Researcher: The target is a CPCC family cysteine-rich protein from Allisonella: MEEADRSHICPVCRKHKFKWFNASEECSVCGWIDDAVQEKYPDWGGCQNDMSLNEARKAYKEGRPIE

The starting antibody Fv, numbered sequentially along each chain, is: VH: QVQLQESGAEVMKPGASVKISCKATGYTSTSSLMEWMKQRPGGGLEYIGEIEADDGSTYYNEKFKGKATFTADTSSNTAYMQLSSLTSEDSAVYYCARPDDNRMYWGQGTTLTVSS VL: DIELTQSPATLSVTPGDSVSLSCRASQSVGSSLHWYQQKSHEPPRLLIKYATHLQSGIPSRFSGSGSGTDFTLSINSVETEDFGMYFCGQVYNNLITFGGGTKLEIK

This is the structural model for those sequences.
Amino acid sequence: MEEADRSHICPVCRKHKFKWFNASEECSVCGWIDDAVQEKYPDWGGCQNDMSLNEARKAYKEGRPIE
Amino acid sequence: QVQLQESGAEVMKPGASVKISCKATGYTSTSSLMEWMKQRPGGGLEYIGEIEADDGSTYYNEKFKGKATFTADTSSNTAYMQLSSLTSEDSAVYYCARPDDNRMYWGQGTTLTVSS
Amino acid sequence: DIELTQSPATLSVTPGDSVSLSCRASQSVGSSLHWYQQKSHEPPRLLIKYATHLQSGIPSRFSGSGSGTDFTLSINSVETEDFGMYFCGQVYNNLITFGGGTKLEIK
């Protein structure tokens, strides 16, 4: 339960808890779409999100939109 | 071009330990992640776990906790997997794999034979 | 744990045939399902990520479809270089699991 709960928190903004695993939920705070592959491989783009997780984290900190 | 070179084949007795190495060259990403896979005779693949070489953090598939131990030497760009208390069920080909530049690169495999 | 069931276990075909390989998940994985090819004496390589995204350098005769629990890898007009093993894999909570594989062999 504990590890599953951690995997549901948005990895970009860390301010949103996703309700369901593998449901492609969009973060209401920053727009990141939950994607287990991009969390495991944070430099991969072109999955549920065009940006990689690393790119999205940078964009969020710089105030740019997540795509 | 990323290349992963694994250590050579091993023939071991039950109860022994073995350490398999995987040296990385040619990578372009800042990621230092190295994953390990087991492939049994007949083709079945299993994910063993991974190590982040830069900080030494590890993740293990529960099935392999106590069996596999990962280490890394960043000065030689080499990751290691030690398998302990070997049994015939450990006989397999073992691969290292590394994500880089939106791709997954695999070593050539290390064949381990455990024979009584 | 999520189990992936591949079928058939073996496909015997003639070059030029078109084939479909099945992967079924025990519970929904959304589109987080990947396909790997392993030729004889080679390590696996990624063909398709995220159910449908063909990797760079992979021939366009390969395609993937499906979501949720049922996924298909299609090969249009099999070539001799395509024979080998095909695996599906998925990621859940940092754990990778693989299907048992489908062997594509020459008839």

Modeller: The structures and changes in binding described here are predictions, not measurements.

Researcher: Does heavy-chain D101G with light-chain G30D improve binding over the starting design?

Modeller: No, predicted binding is on a par, so the start remains the working design. Heavy-chain D101 has no stable contact, while glycine grazes target D43 and W44. Light-chain position 30 trades a faint touch on target N22 for a hydrogen bond to S24, without evident benefit.

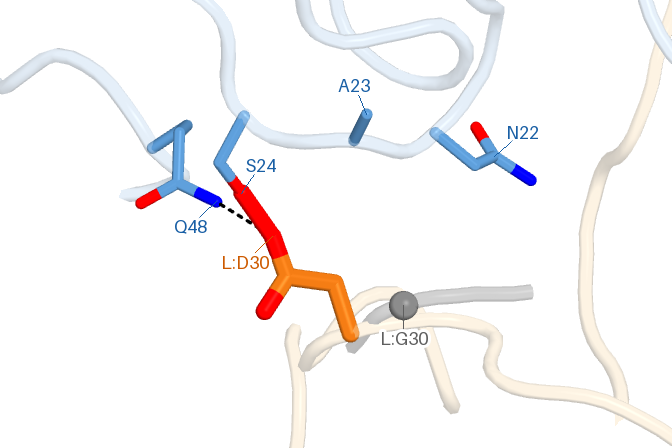
Light-chain G30D near target N22 and S24, with the old side chain gray, the new one orange and target residues blue. Each close-up shows one of several predicted models, with close polar atoms joined by dashes; the text follows the consensus of the predictions, so the two can differ.

Researcher: Where does light-chain V91A with N94D stand against the working design?

Modeller: Level in the predictions, so neither stays. Valine rests against target A36, V37 and K40, whereas the smaller alanine only brushes V37. Position 94 keeps its hydrogen bond to target K40, which uses the binder's backbone and so needs no particular side chain.

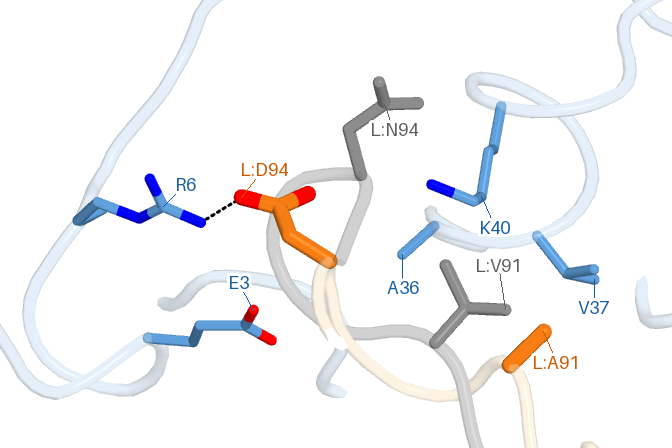
Light-chain V91A and N94D with target A36, V37 and K40.

Researcher: Is light-chain S32R likely to strengthen binding?

Modeller: No, it is predicted to be neutral and is dropped. Serine hardly reaches target V37, while the longer arginine lies against N22 and V37. However, light-chain H34 and V91 lose their V37 contacts, so gains and losses may cancel.

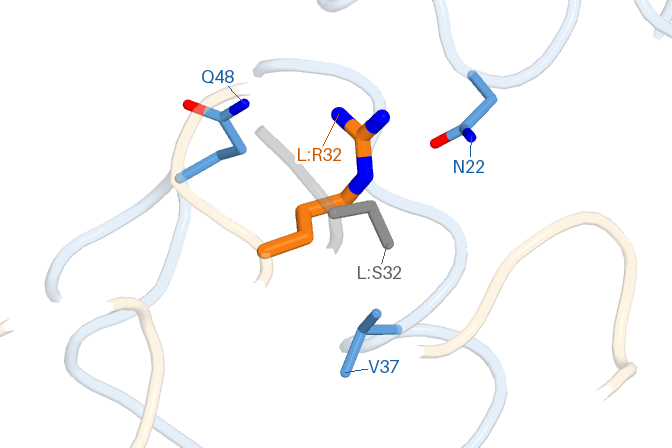
Light-chain S32R with target N22, V37 and Q48.

Researcher: Does heavy-chain L33I with light-chain I96G improve binding?

Modeller: No, predicted binding declines, and the working design stands. Heavy-chain L33 sits against target Y41, and light-chain I96 against target K40. The variant has no reliable modelled position. Altered branching or the gap left by glycine could loosen this packing, but their effects cannot be separated.

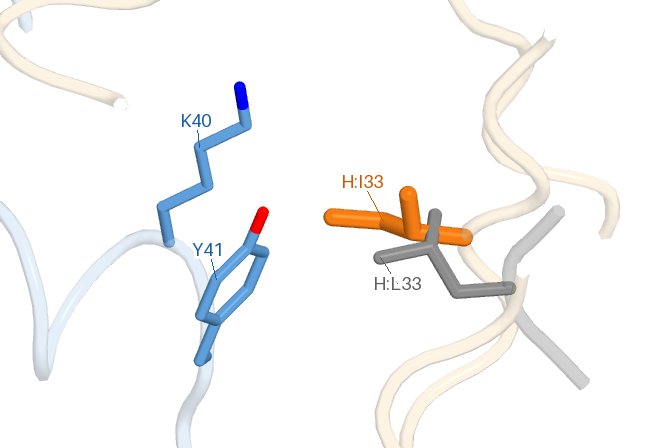
Heavy-chain L33I with target K40 and Y41.

Researcher: Where does light-chain S28D with Y92E stand?

Modeller: Level in predicted binding, so both are set aside. Position 28 loses its faint touch on target N22. Glutamate at 92 keeps tyrosine's contact with target F21 and adds a salt bridge to R6, yet the pair brings no net gain.

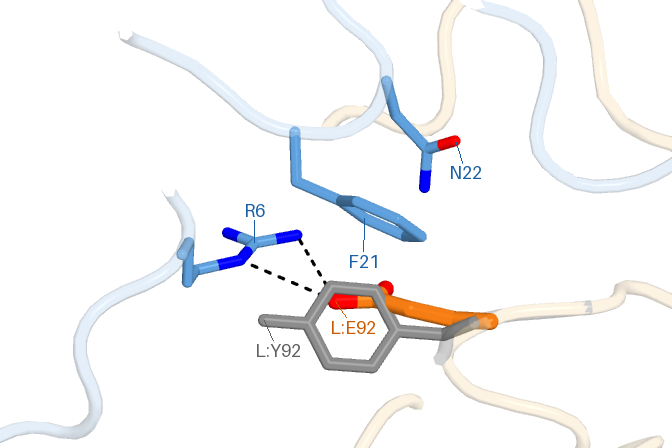
Light-chain Y92E with target R6, F21 and N22.

Researcher: Is heavy-chain R103E likely to strengthen binding?

Modeller: Yes, the prediction improves, and R103E joins the working design. Arginine only skims target W44, while glutamate makes a backbone hydrogen bond to it. Heavy-chain N102 also gains a backbone-to-backbone bond with target D43, although some contacts elsewhere go. The loop may sit better, but the W44 bond alone cannot explain the gain, since arginine also makes it in two neutral rounds.

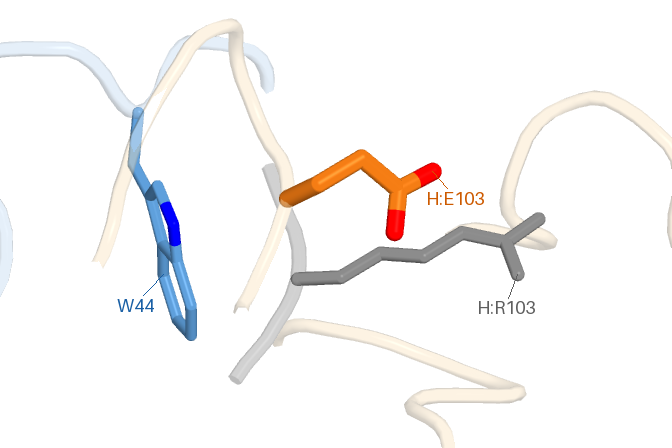
Heavy-chain R103E with target W44.

Researcher: Does heavy-chain S29Y with L33W improve on that design?

Modeller: No, predicted binding falls sharply, and both are discarded. S29 hydrogen-bonds to target D43, and L33 lies against target Y41. The variant cannot be placed with confidence, so crowding by either large ring is only a possible explanation.

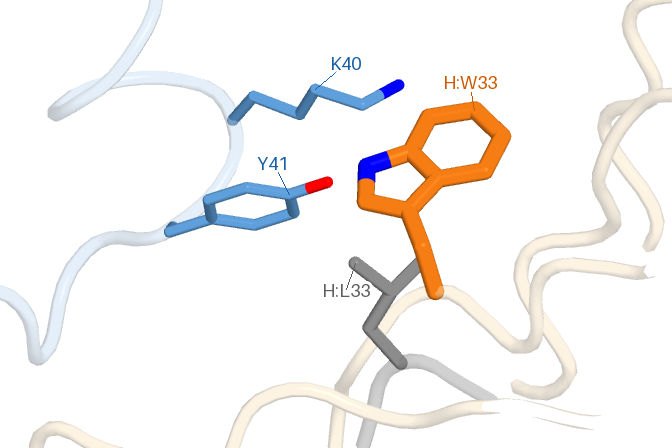
Heavy-chain L33W with target K40 and Y41.

Researcher: Where does heavy-chain P99L stand?

Modeller: Far behind in the predictions, so proline stays. It presses against target Y41, while leucine yields no dependable arrangement of the complex. Proline's compact ring restricts the backbone, so it may both fit Y41 and shape the CDR-H3 loop.

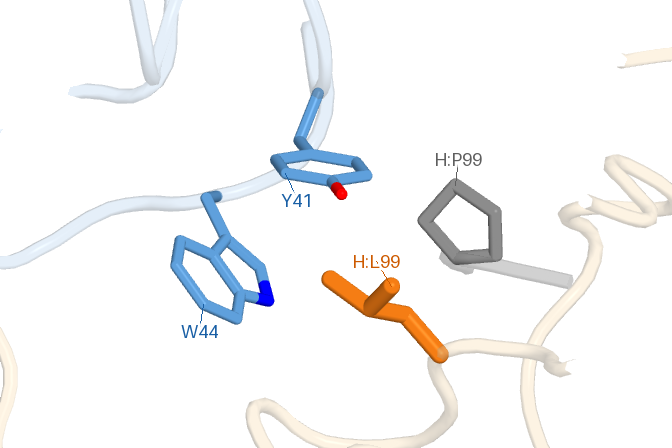
Heavy-chain P99L with target Y41 and W44.

Researcher: Is light-chain V91T likely to strengthen binding?

Modeller: Yes, stronger binding is predicted, and the replacement is kept. Valine contacts target K40, whereas threonine, similar in size but carrying a hydroxyl, meets Y41. Light-chain H34 regains target V37, light-chain Y92 meets target N22, and heavy-chain T30 hydrogen-bonds to target N54. Reaching Y41 may help, as may these wider adjustments.

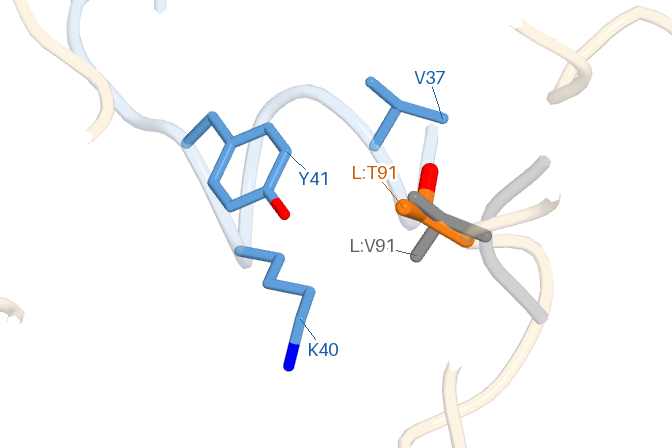
Light-chain V91T with target V37, K40 and Y41.

Researcher: Does heavy-chain L33W with light-chain Y92N improve binding?

Modeller: No, computed binding declines steeply, and neither is adopted. The original leucine contacts target Y41 and the tyrosine target N22; the new contacts are too uncertain to describe. Both rounds containing L33W fare very badly, suggesting limited room beside Y41, though neither isolates it.

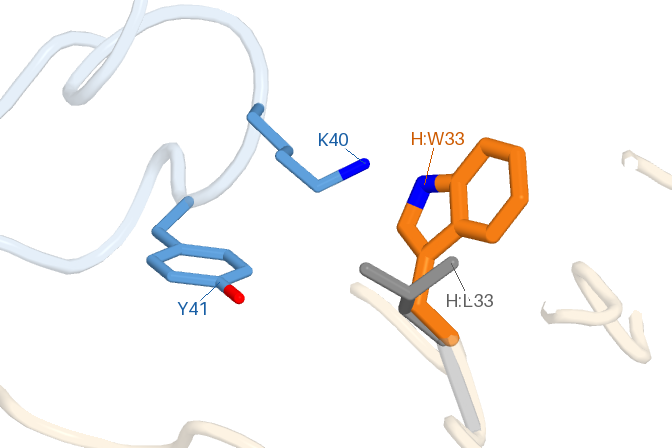
Heavy-chain L33W laid onto the earlier design's pose, with target K40 and Y41.

Researcher: Where does heavy-chain N102D with M104L stand?

Modeller: Level in predicted binding, leaving the working design unchanged. Aspartate, shaped much like asparagine, preserves the hydrogen bond to the backbone of target G45. Methionine fits against target Y41 and W44, which the shorter leucine only grazes, at no apparent cost to the pair.

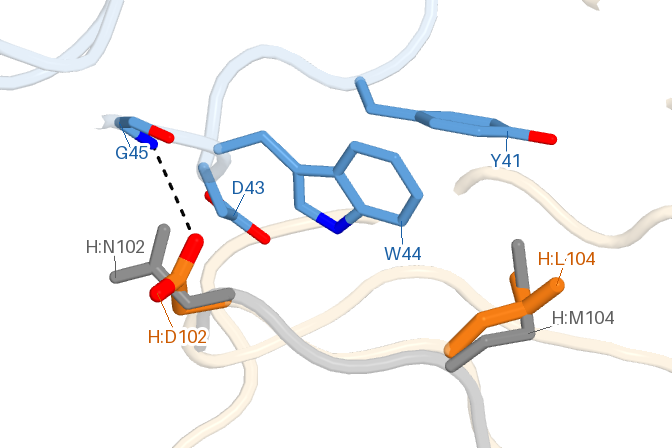
Heavy-chain N102D and M104L with target Y41, W44 and G45.

Researcher: Is heavy-chain N102K with E103F likely to strengthen binding?

Modeller: No, it is predicted to weaken binding greatly and is dropped. N102 bonds to the backbone of target G45, and E103 uses its own backbone to bond to target W44. No trustworthy placement emerges for the variant. Adding a positive charge while swapping a negative one for a ring may unsettle this loop.

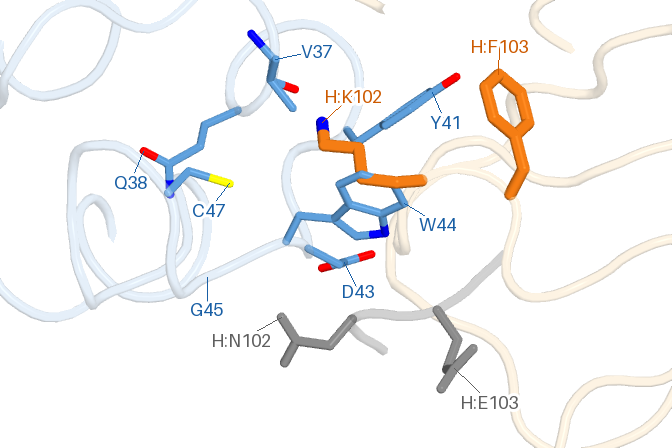
Heavy-chain N102K and E103F laid onto the earlier design's pose, with target D43, W44 and G45.

Researcher: Does heavy-chain N102W with light-chain T91M improve binding?

Modeller: No, modelled binding is about the same, so neither is retained. Tryptophan lies over target G45 and G46 in place of asparagine's hydrogen bond to G45, and its backbone bonds to D43. Methionine extends threonine's contact with target Y41 to V37 and W44. Losses elsewhere, including light-chain I96 against target K40, may offset the added packing.

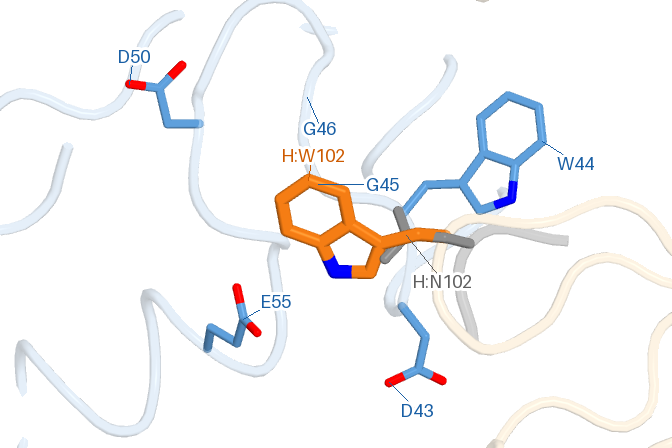
Heavy-chain N102W with target D43, G45 and G46.

Researcher: Where does heavy-chain D101T with light-chain N93D stand?

Modeller: Ahead in the predictions, and both carry forward. Their own contacts do not explain it: position 101 still only brushes target D43, and 93 still has no lasting contact. Heavy-chain D100, however, loses its close approach to the like-charged D43 and gains a backbone hydrogen bond to target W44. Reduced repulsion may contribute, but neither replacement can be credited alone.

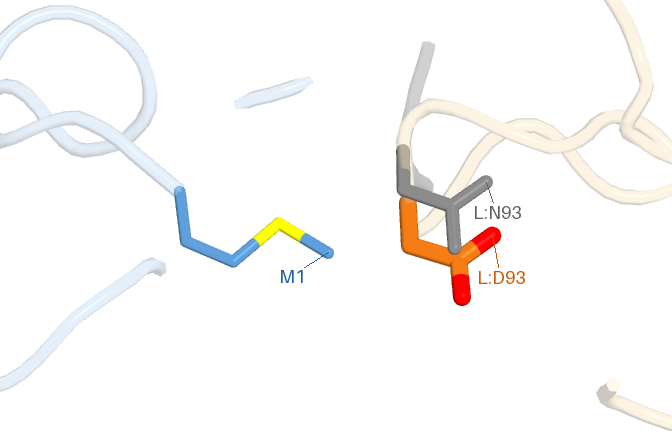
Light-chain N93D with target M1.

Researcher: Is light-chain H53K with L95P likely to strengthen binding?

Modeller: Yes, a gain is predicted, and both enter the working design. Before and after, position 53 just skims target G46 and 95 makes no stable contact. Elsewhere, light-chain D93 gains a salt bridge to target R6, while light-chain Y50 and Y92 gain hydrogen bonds to target Q48 and N22, respectively. The effect seems indirect, perhaps through loop shape, and could come from either replacement.

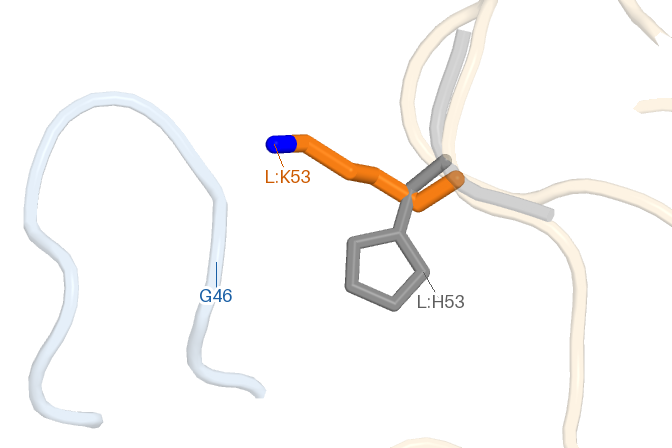
Light-chain H53K with target G46.

Researcher: Does heavy-chain S29T with D100Y improve binding?

Modeller: No, predicted binding declines, so both are left out. Serine touches and hydrogen-bonds to target D43, whereas threonine loses contact. Tyrosine at 100 rests against D43 but lacks aspartate's backbone bond to target W44. The new packing may not repay those lost bonds.

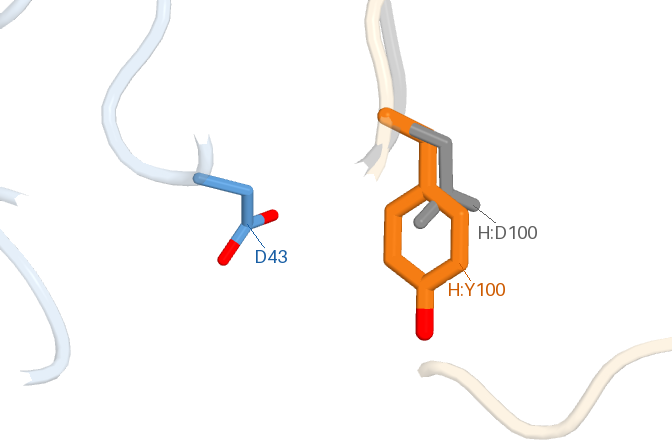
Heavy-chain D100Y with target D43.

Researcher: Which design comes out best overall?

Modeller: The one with heavy-chain D101T and R103E and light-chain H53K, V91T, N93D and L95P. It has a confidently modelled interface and is predicted to bind far better than the start: VH: QVQLQESGAEVMKPGASVKISCKATGYTSTSSLMEWMKQRPGGGLEYIGEIEADDGSTYYNEKFKGKATFTADTSSNTAYMQLSSLTSEDSAVYYCARPDTNEMYWGQGTTLTVSS VL: DIELTQSPATLSVTPGDSVSLSCRASQSVGSSLHWYQQKSHEPPRLLIKYATKLQSGIPSRFSGSGSGTDFTLSINSVETEDFGMYFCGQTYDNPITFGGGTKLEIK

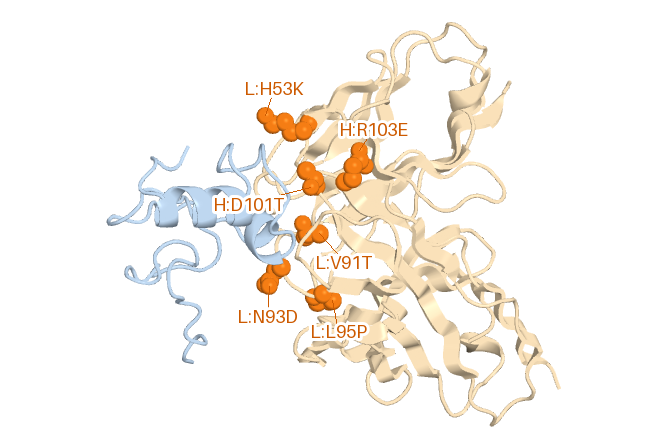
The whole final complex, with the target pale blue, the binder pale orange and side chains that differ from the start as orange spheres.

Researcher: What does this target want from a binder?

Modeller: The predictions favor close packing around target Y41, from leucine at heavy-chain 33, proline at heavy-chain 99 and threonine at light-chain 91, with a hydrogen bond from heavy-chain E35. Hydrophobic heavy-chain M104 spans target Y41 and W44. Acidic side chains meet the target's positive charges: heavy-chain E50 pairs with K40, and light-chain D93 with R6. Aromatic light-chain Y50 covers target D35, V37 and C47, while light-chain Y92 covers target F21 and N22.

Along target D43 to G45, they favor hydrogen bonds from a small serine at heavy-chain 29 and from heavy-chain 100, 102 and 103, largely through the backbone, with glutamate preferred over arginine at 103.

They argue against leucine at heavy-chain 99. On the weaker evidence of paired replacements, they also disfavor heavy-chain L33W, N102K with E103F, and S29T with D100Y, as well as heavy-chain L33I with light-chain I96G. Extra bulk or one more contact often leaves predicted binding unchanged, while the gains come with adjustments among neighbouring contacts.